Designing an antibody Fv against a Flavobacteriales acid protease

The target is an acid protease from Flavobacteriales: MSLSIYEQDPFIIKCSILKTKHLTCKISINGVEGLFLVDSGASNSCIEIESEKKFKLDKYKKSYSASGAAKEKFDVLKSKKVEISHEKIVVEKLNFLLIDMKPINTAINESESIIVDGILGADFLVKKKVVLDYKKLTMTF

The starting Fv, with each chain numbered sequentially, is: VH: EVQLVESGGGLVQPGGSLRLSCAASGFTIFNFSIHWVRQAPGKGLEWVASIYEFEGMKYYADSVKGRFTISADTSKNTAYLQMNSLRAEDTAVYYCAREDLLSFAYWGQGTLVTVSS VL: DIQMTQSPSSLSASVGDRVTITCRASQRVDDDDLLAWYQQKPGKAPKLLIYSDDTLHSGVPSRFSGSRSGTDFTLTISSLQPEDFATYYCQQYDVVALFTFGQGTKVEIK

Folding the sequences together gives this model.
């Protein structure tokens, strides 16, 4: 076969679009399916902290602090590398920040009746050179 | 068209306070990380702080922690940098920038803050 | 505590020359770190040239390229043009939304 040494069939994930205009897609984390928001504005990919057992996550002991007002602080943990797959095909390995997704899900619930398990952020999108098609509602890489 | 416009710079005494504004147009700041990056006269770029309202996350450089507070008002599509306990080394042009894909393609023109006795 | 060190701090070159600027991390940050490059002219905001180590930003001339070898990141201008007189900065993303810039490289045309 001599199609091209540079050409691969693109990997395509179908998405849904929220009223907020964010895309969502179903992906599996360590073989467990979840619903993820696709967000190029998020520097890190994230998973709901209370879903650690659900997705069989392991994590580093080091915590990271985010600071707001002088007294406001919350700690963020980072998962060890986990497999991301779609339809049983492993597409990447990625670290996730473990965060409280309740504020995001509350904001979505004002216009939707869905719960997202996490965010695929810029770290994934840049690493895989993802193309988001808001007309076809696809993520291609 | 995506635009960012900084305002609120000026001359202030050491120990004083100043609030900078970053008015955005052509996009909704709720959906993007907004950053402040500063540049002292004749010096390089220094990242200062960021806010991403959708995720409820704020971050600060060590040099400004406890003195500066970043915030946003989504209804005005504007981000703010409250700078307290100002020092001479805070003298700089302050840019706001929009992050996309771990980089900054959109910048304002900057606003000058001078901290001088 | 990652420091980004650019070299050289300044250089002079002629139109048509190949120019190379290196940015070195003081230690490897997490294994997924990616680099961006910016051009800045006096009195202007920085302009994004390259992100994700080697991806050219829209509208940037193809004479600009980026590459990585270990902890060394390189910006290359294959044939220097008069409009390329500027200061160049690298920028690294550290985990948890921490961004670090190199100290800058001033490119002067002879």

Every structure and every effect on binding described here comes from computation, not from experiment.

What happens when the heavy chain takes Y52K and F54L together in CDR-H2?

Prediction: The variant ranks worse than the start. Tyr52 hydrogen-bonds to target Asp39 and rests against Asp39, Gly41 and Ala42. Lysine offers a salt bridge to Asp39 and a hydrogen bond to the Gly41 backbone, but loses the packing. Leu54 touches target Ile104 instead of His22 and Leu37. The new contacts apparently cannot replace the aromatic rings.

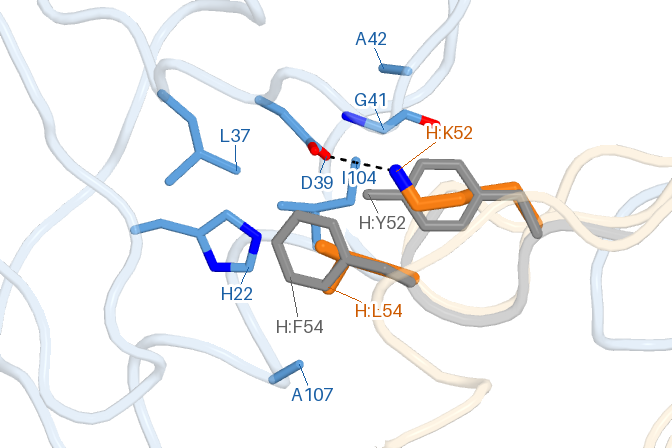
Heavy-chain Y52K and F54L, with old side chains in gray and new in orange, appear beside target His22, Leu37, Asp39 and Ile104 in blue. Dashes in these pictures mark polar contacts in a single prediction; the text goes by what most predictions agree on, which may be fewer bonds.

How does light-chain D30W, in CDR-L1, compare with the start?

Prediction: It ranks about the same. Asp30 forms a salt bridge with target Lys78, whereas tryptophan lies against Lys78 and Tyr60. Trading charge pairing for packing seems an even exchange here, and the swap is not kept.

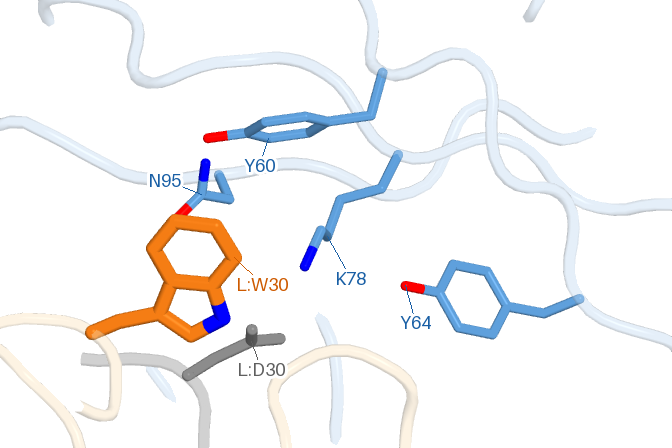
Light-chain D30W is shown with target Tyr60, Tyr64, Lys78 and Asn95.

And light-chain D32T, in the same loop?

Prediction: The ranking hardly moves. Asp32 pairs with target Lys81 and Lys127, while threonine finds no lasting partner. Those salt bridges may be worth little, or new contacts from light-chain Val96 to target Asn44 and Leu97 may compensate. Asp32 stays.

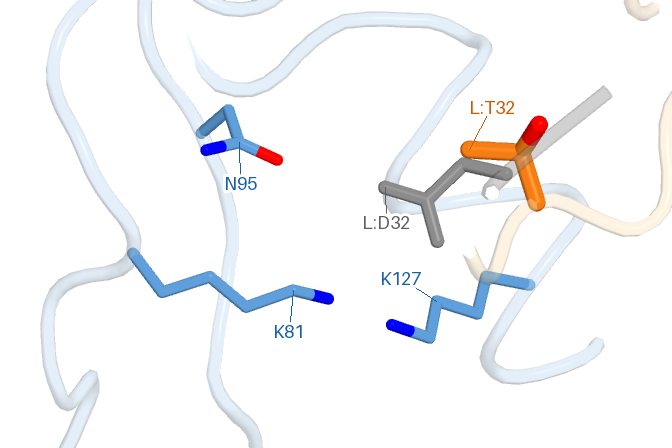
Light-chain D32T is shown with target Lys81, Asn95 and Lys127.

What does light-chain Y93S do in CDR-L3?

Prediction: This one ranks worse. Tyr93 leans on target Ser43 and hydrogen-bonds to Asn44. Serine makes no steady contact, probably because it is too short to reach.

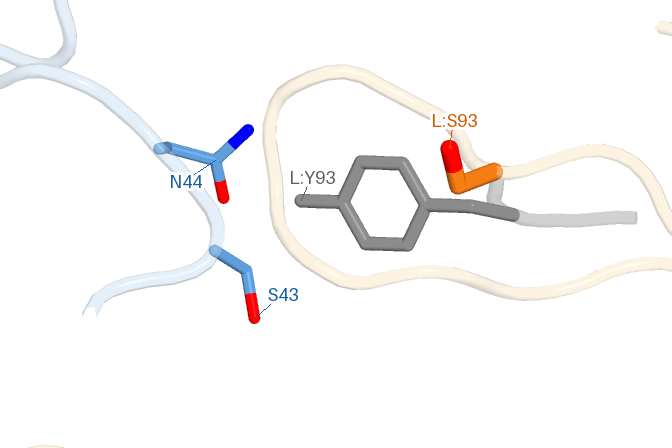
Light-chain Y93S appears beside target Ser43 and Asn44.

What if the swap there is light-chain Y93M, joined by heavy-chain E99R in CDR-H3?

Prediction: The pair ranks level with the start and is set aside. Met93 lies against target Ser43 and Asn44. Arg99 replaces glutamate's hydrogen bond to Ser43 with packing and bonds to the target Gly41 backbone, while heavy-chain Ser33 loses its own bond there. Methionine may preserve the reach that serine lacks, although the swaps could also offset each other.

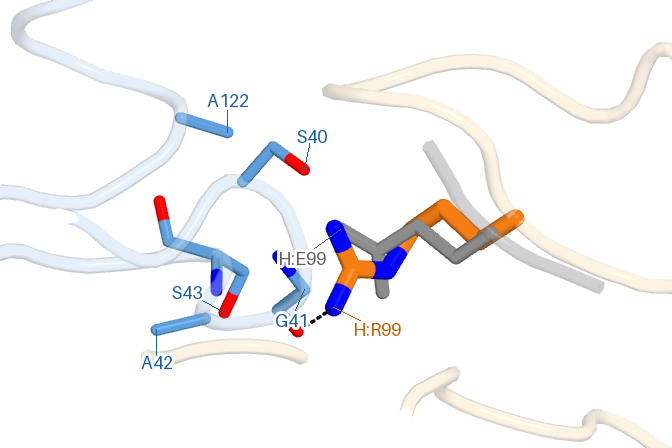
Heavy-chain E99R is drawn with target Ser40, Gly41, Ser43 and Ala122.

Where do heavy-chain Y52H and light-chain D30A leave the design?

Prediction: Together they rank worse. His52 keeps the hydrogen bond to target Asp39 but loses tyrosine's packing, and Ala30 gives up the salt bridge to target Lys78 for nothing in return. Either loss could matter, though lost packing at position 52 is shared with the Y52K variant.

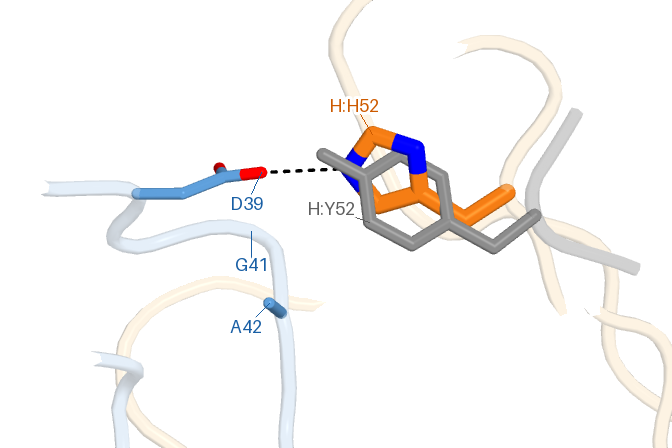
Heavy-chain Y52H is shown with target Asp39, Gly41 and Ala42.

What comes of heavy-chain M57E and L102V?

Prediction: The variant ranks far worse. In the start, Met57 in CDR-H2 touches target Phe74, and Leu102 in CDR-H3 sits against target Ser43 and Ala122. The altered Fv cannot be placed reliably on the target, so there are no new contacts to interpret. A charge beside Phe74 and a shorter side chain at 102 are both plausible causes.

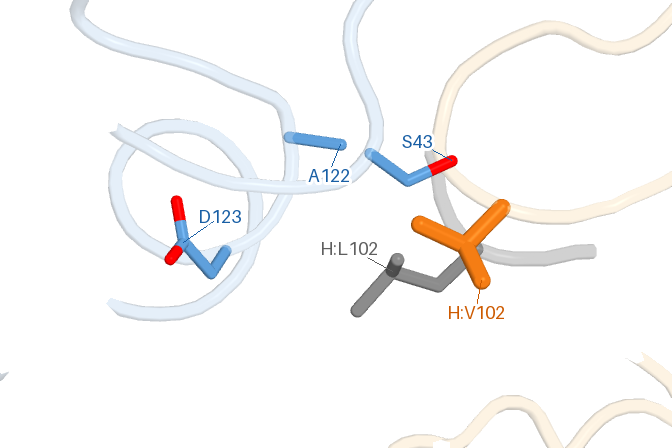
Heavy-chain L102V is drawn with target Ser43, Ala122 and Asp123.

How do heavy-chain N31D and S33T, both in CDR-H1, fare?

Prediction: They rank better, making this the best design so far. Asn31 only grazes target His22 and Gly41, and Asp31 grazes just Gly41. Thr33 keeps serine's hydrogen bond to the Gly41 backbone. Farther away, the salt bridge to target Lys127 passes from light-chain Asp32 to light-chain Asp31, and light-chain Val96 meets target Leu97. These small shifts do not clearly explain the gain.

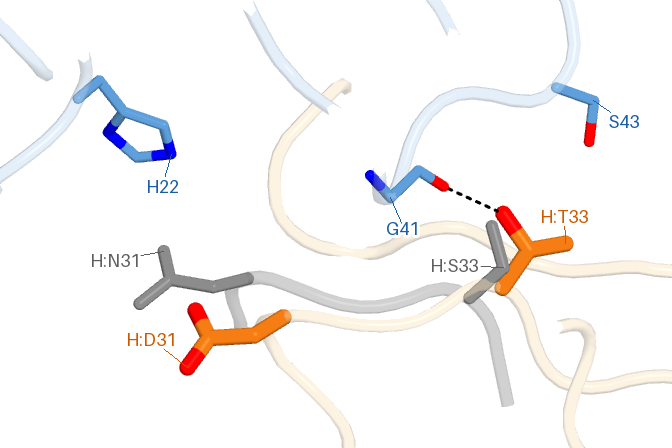
Heavy-chain S33T and N31D appear with target His22, Gly41 and Ser43.

With those swaps carried forward, what does heavy-chain D31L do?

Prediction: It ranks worse than the best design so far, so aspartate stays. Leucine brushes target His22 and Gly41, scarcely more engaged than aspartate. The contacts leave the result unexplained, though a polar residue may suit this position at the rim.

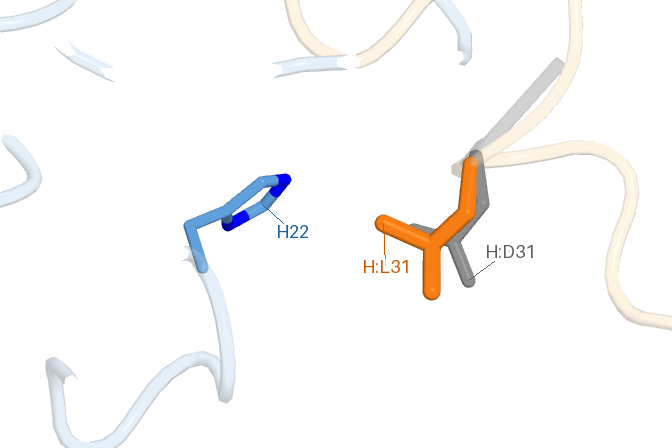
Heavy-chain D31L is shown near target His22.

What about heavy-chain E55L in CDR-H2 with light-chain V95F in CDR-L3?

Prediction: The combination ranks better, and both swaps are kept. Glu55 lies on target Ile104 and Ile119 with its negative charge close to Asp39. Leucine holds the same hydrophobic contacts without the likely repulsion. Val95 touches target Tyr64 and Lys78, while phenylalanine also reaches Asn44, Asn95, Phe96 and Leu97. Light-chain Asp31 loses its salt bridges to target Lys81 and Lys127, but the removed charge, the broader packing or both seem to outweigh that.

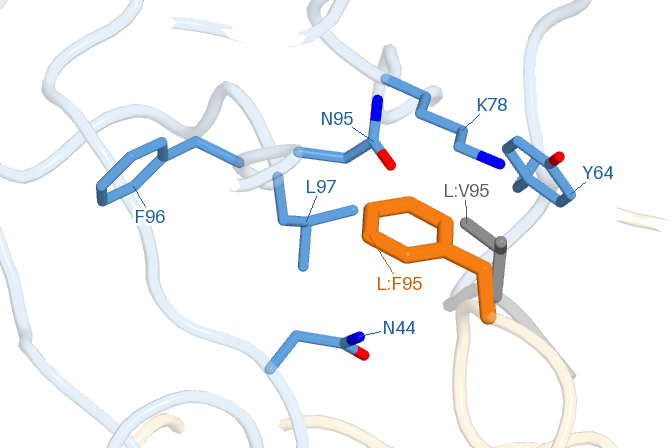
Light-chain V95F is drawn among target Asn44, Tyr64, Lys78, Asn95, Phe96 and Leu97.

How does this design respond to heavy-chain L102F and light-chain D32E?

Prediction: It ranks far worse. Phe102 retains leucine's contacts with target Ser43, Ala122 and Asp123 and adds Val126. Glu32 pairs with target Lys127 but lacks aspartate's bridge to Lys81. The contacts alone do not account for so large a drop, although the ring may fit poorly against the target helix.

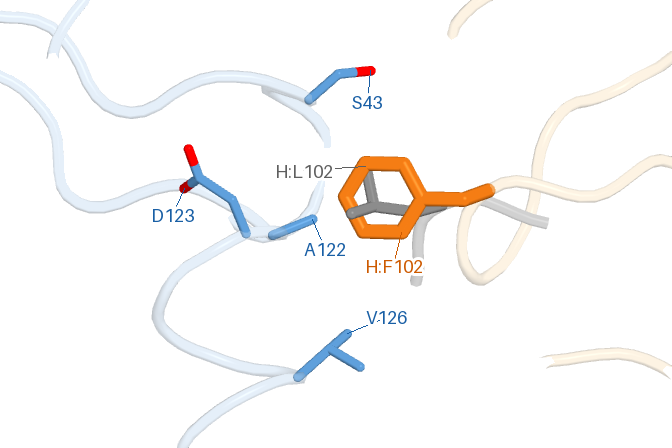
Heavy-chain L102F is shown with target Ser43, Ala122, Asp123 and Val126.

Back in CDR-H1, what follows from heavy-chain F32Y and T33L?

Prediction: Against the best design so far, this pair ranks far worse. Phe32 only skims target Gly41, and tyrosine has no lasting contact at all. Thr33 hydrogen-bonds to the target Gly41 backbone, whereas leucine, with no hydroxyl to offer, rests against target Ser43. Losing that bond while adding bulk is a likely cause, though F32Y may share the blame.

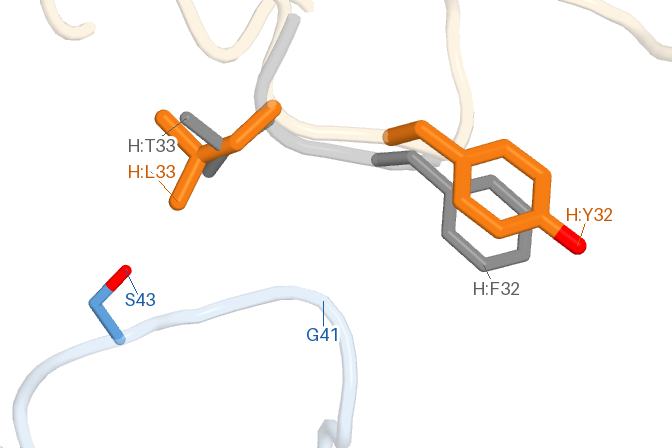
Heavy-chain T33L and F32Y appear with target Gly41 and Ser43.

What if light-chain D32E comes with light-chain D30E?

Prediction: The ranking is essentially unchanged, and the aspartates remain. Glu30 keeps the salt bridge to target Lys78 and adds a hydrogen bond to target Tyr60, while Glu32 holds target Lys81 and releases Lys127. Since D32E is tolerated here, L102F becomes the likelier cause of the drop when those two are paired, though that swap is not tested alone.

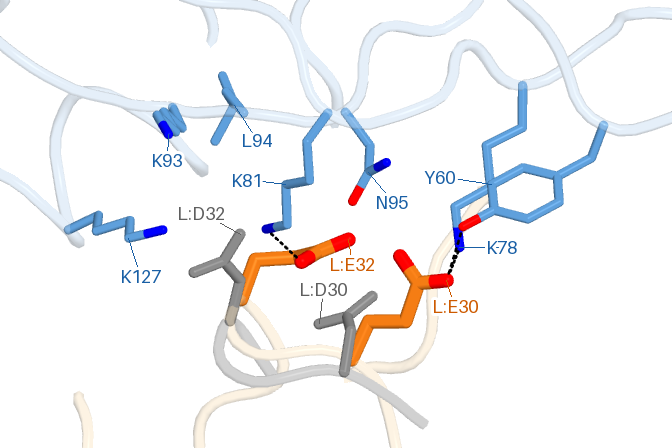
Light-chain D30E and D32E are drawn with target Tyr60, Lys78, Lys81 and Lys127.

How does heavy-chain L102M with light-chain Y93D turn out?

Prediction: The variant ranks far worse. Met102 still meets target Ala122 and Asp123 but gives up leucine's contact with Ser43. Asp93 keeps neither tyrosine's packing against target Ser43 nor its hydrogen bond to Asn44. Both chains thus lose a contact with Ser43, which may explain the size of the drop. The loss at light-chain 93 echoes Y93S, but the share of each swap is unknown.

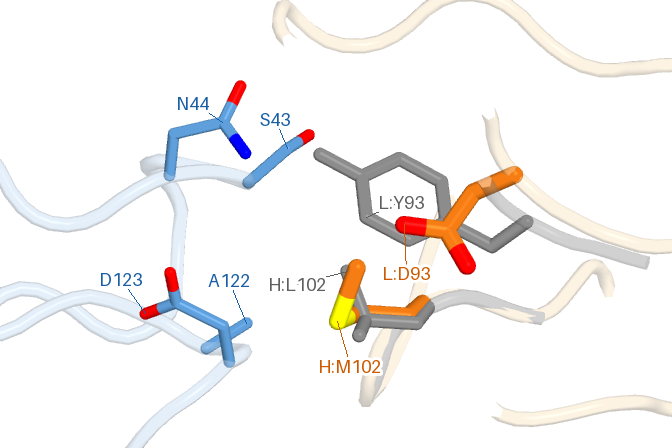
Heavy-chain L102M and light-chain Y93D are shown with target Ser43, Asn44, Ala122 and Asp123.

What is the effect of heavy-chain K58A, in CDR-H2?

Prediction: It ranks better and becomes the best design so far. Lys58 lies against target Ser67, and their backbones share a hydrogen bond. Alanine loses the packing but keeps the bond, which needs no side chain. Elsewhere, heavy-chain framework Thr69 now touches target Lys71, and light-chain Asp31 regains its salt bridge to target Lys81. Removing a long, positively charged side chain may let this part of the Fv settle more comfortably along the target strand.

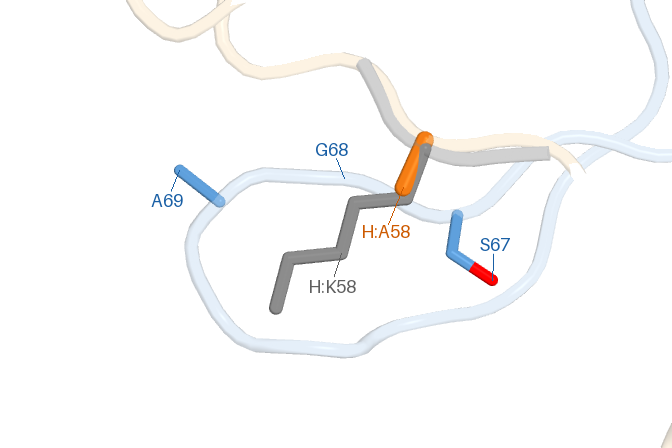
Heavy-chain K58A appears beside target Ser67, Gly68 and Ala69.

With alanine in place, where do light-chain D31Y and F95Y take the design?

Prediction: It ranks worse, and neither swap is kept. Tyr31 trades the salt bridge to target Lys81 for packing against Lys81 and Asn95. Tyr95 still touches target Lys78 and Asn95 and adds a hydrogen bond to the Asn95 backbone, but loses phenylalanine's contacts with Asn44, Tyr64, Phe96 and Leu97. Light-chain Val96 also loses its backbone hydrogen bond to target Asn44. The added hydroxyl may draw the ring off its largely hydrophobic seat, and the missing salt bridge could contribute too.

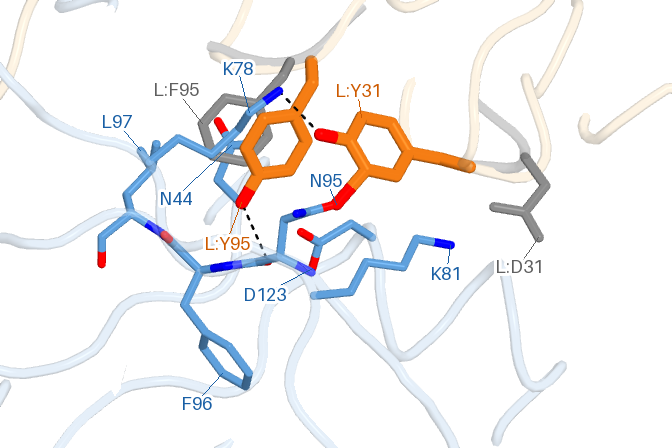
Light-chain F95Y and D31Y are drawn with target Asn44, Lys78, Lys81, Asn95, Phe96 and Leu97.

The best design overall carries heavy-chain N31D, S33T, E55L and K58A, together with light-chain V95F. It ranks far better than the start, and its interface is predicted with confidence.

Its sequence is: VH: EVQLVESGGGLVQPGGSLRLSCAASGFTIFDFTIHWVRQAPGKGLEWVASIYEFLGMAYYADSVKGRFTISADTSKNTAYLQMNSLRAEDTAVYYCAREDLLSFAYWGQGTLVTVSS VL: DIQMTQSPSSLSASVGDRVTITCRASQRVDDDDLLAWYQQKPGKAPKLLIYSDDTLHSGVPSRFSGSRSGTDFTLTISSLQPEDFATYYCQQYDFVALFTFGQGTKVEIK

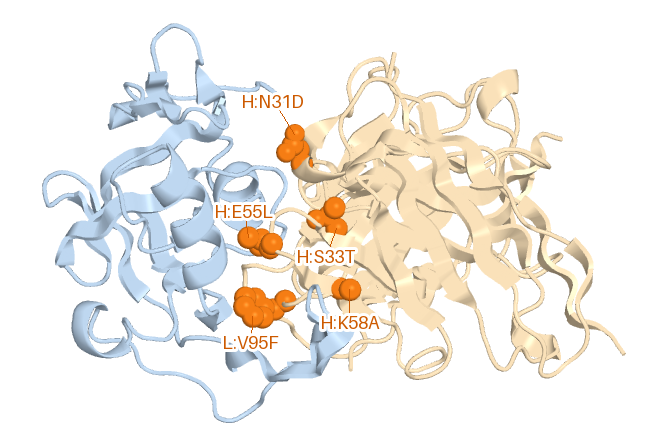
The whole final complex is shown with the target in pale blue, the Fv in pale orange and the side chains that differ from the start as orange spheres.

So what does this target want from a binder? The predictions favor a close hold on the target loop from Asp39 to Asn44. That means a small hydroxyl-bearing residue at heavy-chain 33 to bond with the target Gly41 backbone, and a tyrosine at heavy-chain 52 that both packs and hydrogen-bonds. Light-chain 93 appears to need enough length to lie against target Ser43, as tyrosine does and as methionine does alongside heavy-chain E99R. Leucine is the safest choice at heavy-chain 102, since variants with valine, phenylalanine or methionine all rank far worse, though each carries a second swap.

Around that loop, the predictions favor hydrophobic side chains: heavy-chain Phe54 and Leu55 on the patch formed by target Leu37, Ile104 and Ile119, heavy-chain Met57 on target Phe74, and light-chain Phe95 among target Tyr64, Phe96 and Leu97. Heavy-chain 58 bonds through its backbone, and alanine there is the only gain traced to a single swap. The acidic residues of CDR-L1 face target lysines, but light-chain 30 and 32 accept several replacements with little predicted effect.

The predictions argue against short side chains at light-chain 93 and, less certainly because the swaps come in pairs, against bulk at heavy-chain 33 and negative charge at heavy-chain 55 or 57. They also disfavor leucine at the rim position heavy-chain 31, and variants that give up broad aromatic packing for a new salt bridge or hydrogen bond.